The starting design is a 70-residue minibinder, set against the RNA 2',3'-cyclic phosphodiesterase of Alphaproteobacteria. Every structure and every change in binding described here is computed, not measured.

Target sequence: MIRLFTAIAIPPEIGQGLLPRQHGIEGARWRPLEAFHITLRFVGDVQEPAADDLDEALAEISAPAFDLELARVGHFGEGADIHAVWAGVEDSAPLRRLQKAHESAARAAGLKPETRVYTPHVTLAYLKKPAVPEVGAWIQTHNLLRSPTFHVDRFGLYSSWQTSAGSVYRLEREYPLL

Starting binder: MSLEEYLRAYVRKLFSKNPKIKRPSFKEADKIVEKVIKEHGKKLDEEEQQKARVEFYRIFDEKKKEYKKQ

In silico complex, binder last:
Amino acid sequence: MIRLFTAIAIPPEIGQGLLPRQHGIEGARWRPLEAFHITLRFVGDVQEPAADDLDEALAEISAPAFDLELARVGHFGEGADIHAVWAGVEDSAPLRRLQKAHESAARAAGLKPETRVYTPHVTLAYLKKPAVPEVGAWIQTHNLLRSPTFHVDRFGLYSSWQTSAGSVYRLEREYPLL
Amino acid sequence: MSLEEYLRAYVRKLFSKNPKIKRPSFKEADKIVEKVIKEHGKKLDEEEQQKARVEFYRIFDEKKKEYKKQ
Repeated sequence: MIRLFTAIAIPPEIGQGLLPRQHGIEGARWRPLEAFHITLRFVGDVQEPAADDLDEALAEISAPAFDLELARVGHFGEGADIHAVWAGVEDSAPLRRLQKAHESAARAAGLKPETRVYTPHVTLAYLKKPAVPEVGAWIQTHNLLRSPTFHVDRFGLYSSWQTSAGSVYRLEREYPLL
Repeated sequence: MSLEEYLRAYVRKLFSKNPKIKRPSFKEADKIVEKVIKEHGKKLDEEEQQKARVEFYRIFDEKKKEYKKQ
């Protein structure tokens, strides 16, 4: 069993602009620079044959390279169930098309369809029962976030490994955009 | 010769033997890259070996596109 997802890596210079914002919520598990990414498709635990099928389908994706900007911040969950804060992604038709191609590739590999609306983001912290006013203040402080434009010319297939310090990601395959 | 040049040479050999070769599985690629690293003669740490596996697939996919255009 290997836990997989597909993603766009955040260039280090863009990720460094996020680090100063990683404070102000007590007990937050702030993600390190190397963990920053924009998920395209969560896959979960799969056996090797399914991983090989997925890799083959991902390799067939043909999509143009494009530019992105990070914009604003947000959270997942409500009230006591708030479990993440993140940097948002400026709306991008090329990104939405690429994500749809990843969904099609996942289905071609026999994975269950994803039914939730795709919300592109860069997770900055995981939270467990945070003080809701602190999350609110953090969002108000950082909601004008806008990164420099960065170029997206590839995506990756990553494995996820749990450690005592949190999730660690390993690049398994890398695929070019046109 | 660099490791990349060894990988490219190996990929050319694979396609000359079978122009319609299927994309290698994770296990098959691990074995290929291990063999190429031994032929190259350079010791690589775990991170360098992982980069070599990623590079092998990039080179393989480039070569496959060349054969599709023909």

The binder lies across a helix and a strand of the target. On the acidic helix, the binder's loop residue R23 forms a salt bridge with D55, while from its second helix F26 nestles beside A51 and D52 and K27 pairs with E48. The binder's third helix follows the strand, where its Q50, V54 and Y57 meet the target's R170, L171 and R173, respectively. Farther along, binder K68 pairs with target E60.

What happens with R23K, which puts lysine in place of the arginine that pairs with target D55, rests on A59 and sits near R173? The design ranks lower, and the start remains the current lead. No reliable placement emerges for it. Positive charge alone is apparently not enough, and arginine's reach and broad guanidinium group may matter.

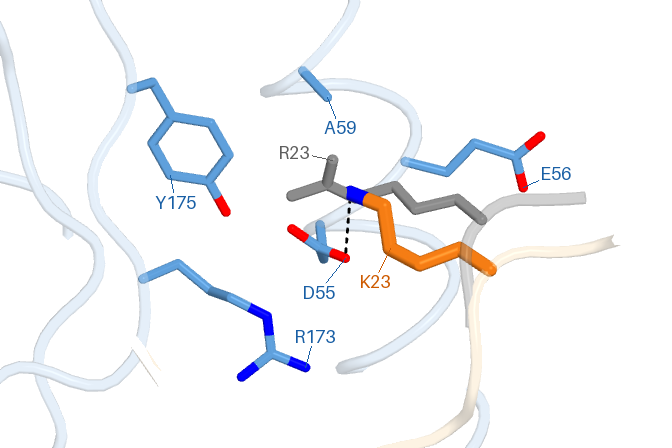
R23K near target D55, A59 and R173, with the old side chain in gray, the new one in orange and target residues in blue. Only one of the repeated predictions is pictured each time, with dashes for its possible hydrogen bonds; the text follows the consensus of the predictions, so the two can differ.

Binder R53, on the third helix, lies close to another positive charge, target R170. How does R53W fare? It is predicted to bind far worse and is dropped. The complex is too uncertain for contacts to explain why, though a bulky indole may fit poorly on this charged surface.

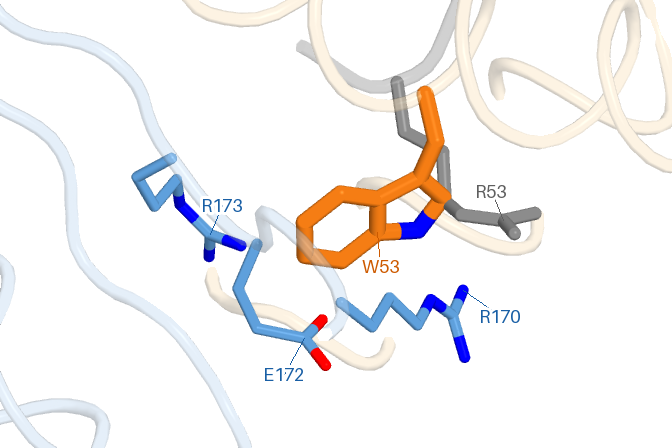
R53W beside target R170, E172 and R173.

What about K65R, at a third-helix lysine that has no steady contact with the target? This design ranks higher and becomes the current lead. R65 just grazes target P176, while binder K27 loses its salt bridge to E48. The longer side chain may help, but so light a touch hardly explains the gain.

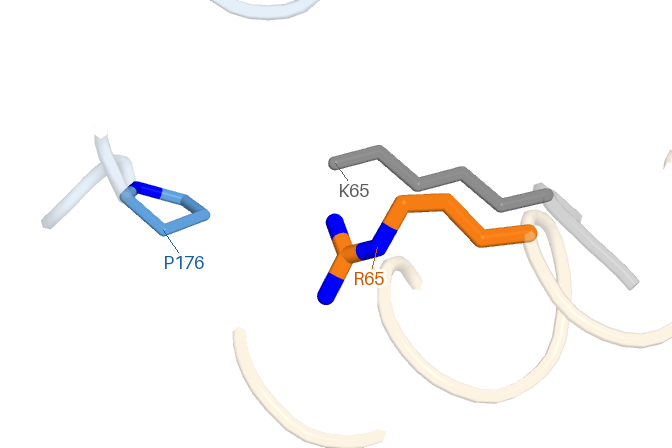
K65R beside target P176.

Binder R23 pairs with target D55, and binder F26 sits among target A51, D52, D55 and R173. What follows from R23A and F26L together? Predicted binding is worse, so neither is kept. The binder shifts: A23 only brushes R173, L26 meets D55 through packing and a backbone hydrogen bond, and binder R53 and R58 form salt bridges with target E172 and E174. These new pairs seem not to repay the lost bridge and aromatic packing, though neither edit can be blamed alone.

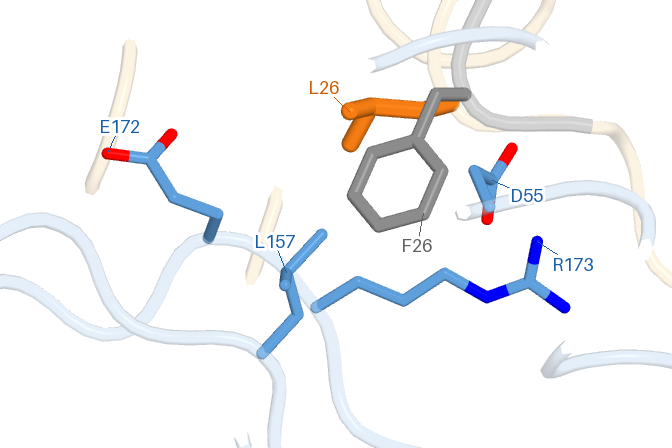
F26L near target D55, L157, E172 and R173, with the old binder laid onto the new pose.

Suppose that same ring is replaced through F26K, while V54M changes the valine lying against target L171 and E172. Where does the design land? It ranks far below the current lead and is set aside, with no dependable binding arrangement. Putting a charge where a ring was tucked in is plausibly costly, but the methionine may contribute too.

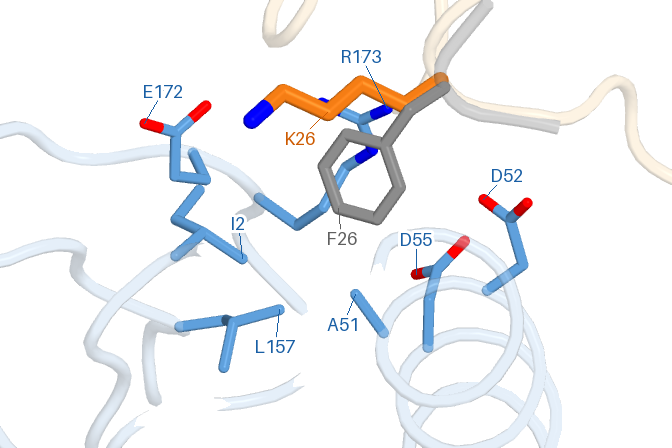
F26K laid onto the earlier design's pose, near target A51, D52, D55 and R173.

How does R23F do, with an aromatic ring replacing the arginine that reaches target D55 and A59? It is predicted to bind far worse, and arginine stays. The binder cannot be placed with confidence, perhaps because phenylalanine offers D55 neither a charge nor a side-chain hydrogen bond.

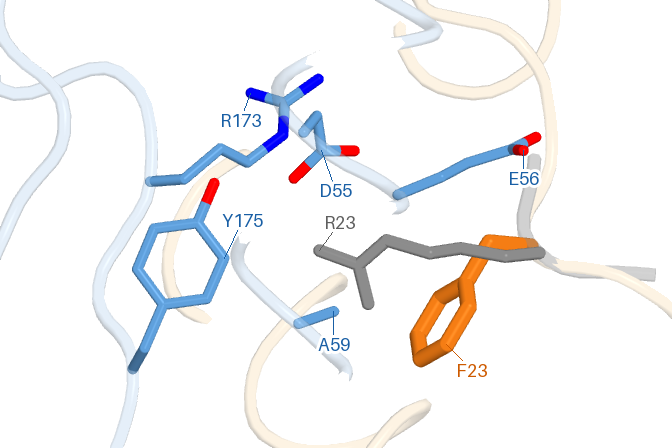
R23F laid onto the earlier design's pose, near target D55, E56 and A59.

Binder S25, in the loop, skims target D52, while binder Y57 lies against R173 and hydrogen-bonds to it. What do S25T and Y57G do together? The design ranks far higher, and both edits pass into the current lead. T25 settles against D52, and G57 keeps only faint contact with R173. Threonine's extra methyl may improve the fit, and removing the ring may relieve crowding, but the credit cannot be divided between them.

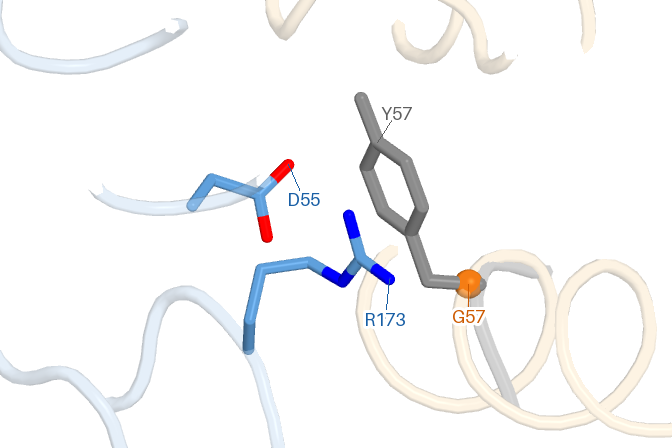
Y57G beside target D55 and R173.

Binder R23 now leans on target E56 and still pairs with D55. What is the effect of R23L? Predicted binding is far worse, and the edit is discarded. Leucine lies against D55 and E56, and binder R53 gains a salt bridge to E172, but the bridge to D55 is gone. A hydrocarbon is probably a poor partner for these carboxylates.

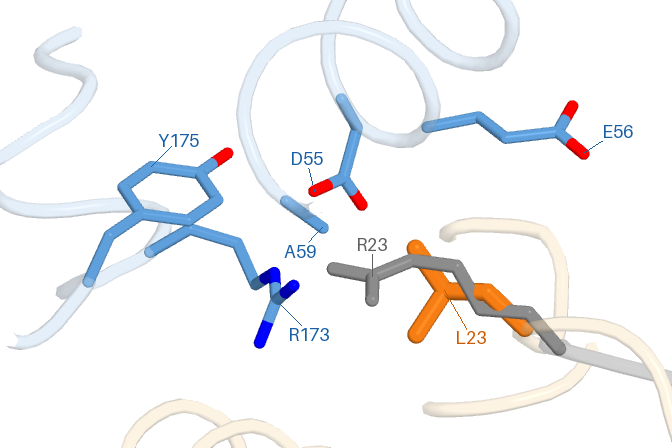
R23L beside target D55, E56, A59 and R173.

Binder Q50 rests against target R170 and hydrogen-bonds both to it and to the backbone of L171. Which way does Q50E move the design? It ranks lower, so glutamine is retained. E50 forms a salt bridge with R170 but loses the bond to L171. The likely reason is that an amide can donate a hydrogen bond to a backbone carbonyl, whereas a carboxylate cannot.

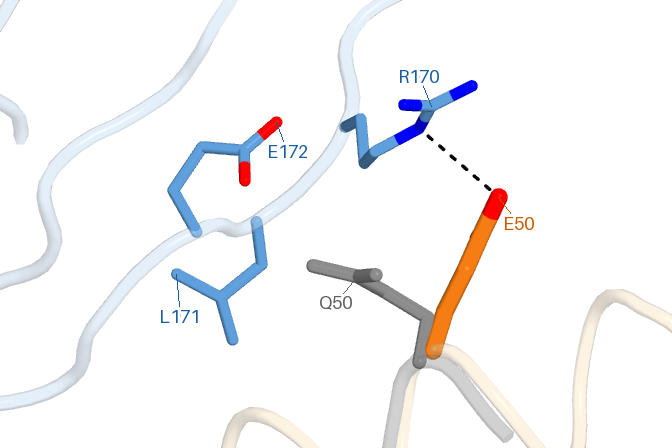
Q50E beside target R170, L171 and E172.

And G57W, at the glycine that only just reaches target R173? It is predicted to bind far worse, leaving the current lead unchanged. Tryptophan does press against R173, yet added contact need not mean a better fit. Together with the earlier tyrosine, this suggests that a large ring here keeps the helix from seating well.

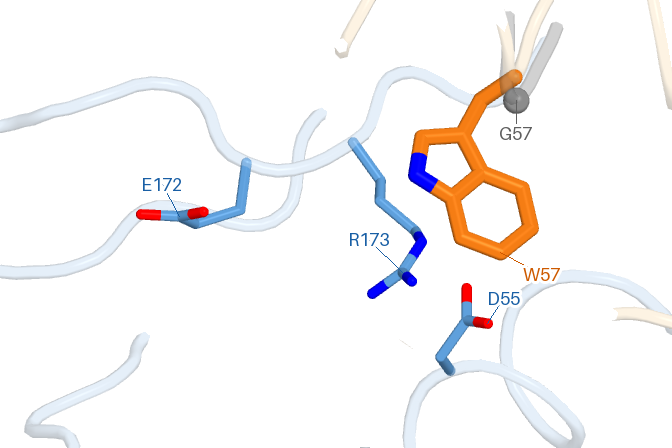
G57W beside target D55, E172 and R173.

What does R23W bring, in place of the arginine that engages target D55 and E56? The design ranks far lower and is not carried forward. Its position on the target is unresolved. Tryptophan is large and can donate a hydrogen bond, but that presumably cannot replace a charged group on a flexible arm.

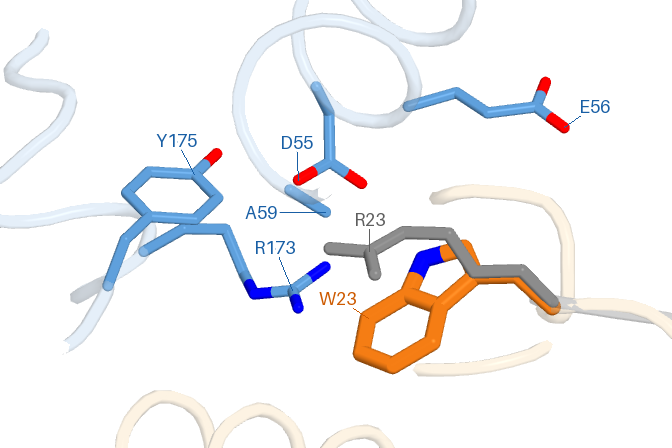
R23W laid onto the earlier design's pose, near target D55, E56 and R173.

Binder D61, on the third helix, forms a salt bridge with target R173. What comes of D61Y? It is predicted to bind far worse and is rejected. Tyrosine gives up the bridge and lies against target A59 and P176. Its ring may be too bulky for the space between the target's helix and strand.

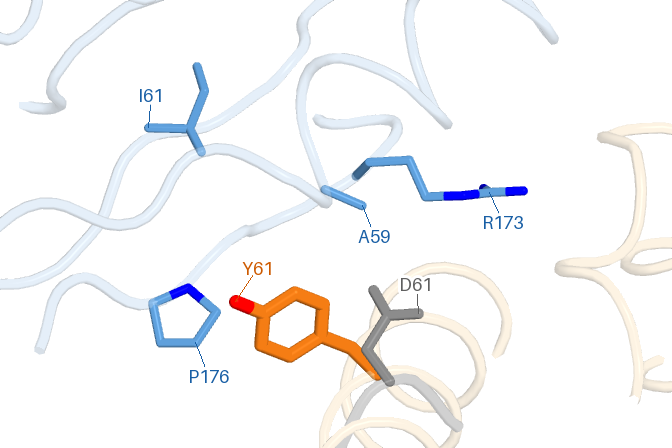
D61Y among target A59, I61, R173 and P176.

How does D61T compare with the current lead, whose aspartate pairs with target R173? It ranks higher and takes over as the current lead. T61 sits against target P176, while binder V54 gains contact with R173 and E174, and binder R23 adds packing against D55. The bridge to R173 thus appears dispensable, and a compact side chain may let the surrounding interface settle closer.

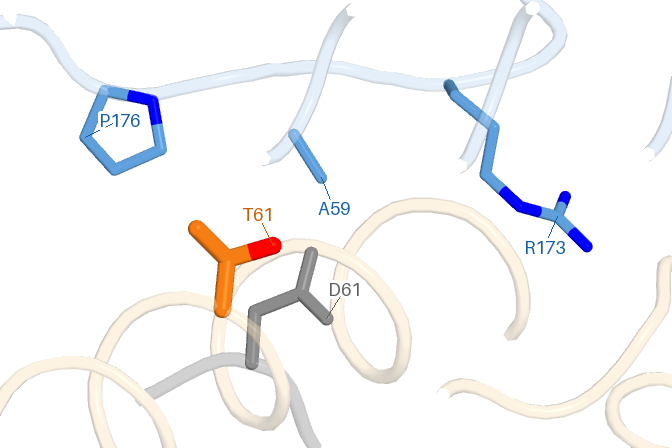
D61T beside target A59, R173 and P176.

Binder V54 now touches target L171, R173 and E174. What does V54W make of that spot? Predicted binding is worse, so valine remains. Tryptophan meets the same residues, while binder R58 gains a salt bridge to E174 but also approaches the positive R154 of the target. These mixed changes leave the cause unclear, although the extra bulk reaches no new partner.

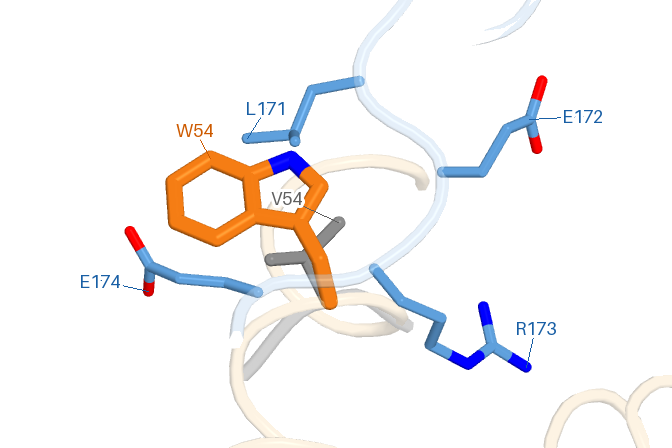
V54W beside target L171, R173 and E174.

What of P24S, at a loop proline in only glancing contact with target D55? The design ranks far lower, and proline is kept. There is no trustworthy complex to inspect. Because proline restricts the backbone, it may hold the loop in a shape that presents binder R23 and F26 to the target.

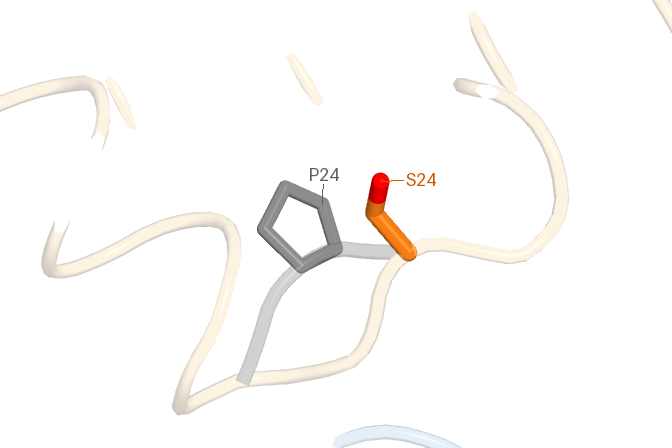
P24S, with the variant laid onto the earlier design's pose.

The best design overall carries S25T, Y57G, D61T and K65R. Its interface is confidently modelled, and it is predicted to bind far better than the start.

Final binder: MSLEEYLRAYVRKLFSKNPKIKRPTFKEADKIVEKVIKEHGKKLDEEEQQKARVEFGRIFTEKKREYKKQ

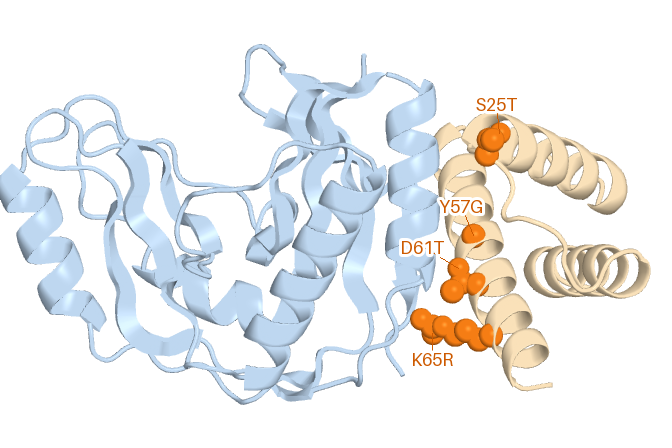
The final complex, with the target in pale blue, the binder in pale orange and side chains that differ from the start as orange spheres.

So what does this target want from a binder? Along its acidic helix, the predictions favor arginine at binder position 23 to pair with D55, with proline beside it at 24. The best design also has threonine at 25 against D52 and phenylalanine at 26 between helix and strand, though both positions are tested only in paired edits. Its lysines at 27 and 68 pair with target E48 and E60.

Along the strand, the predictions favor glutamine at binder position 50, bonding to R170, E172 and the L171 backbone, followed by small side chains: valine at 54, glycine at 57 and threonine at 61. They also favor arginine at 65, which in the final model hydrogen-bonds to the backbone of target I61 and P176. They argue against replacing binder R23 or P24, putting an acid at 50, or placing large aromatic rings at 53, 54, 57 or 61.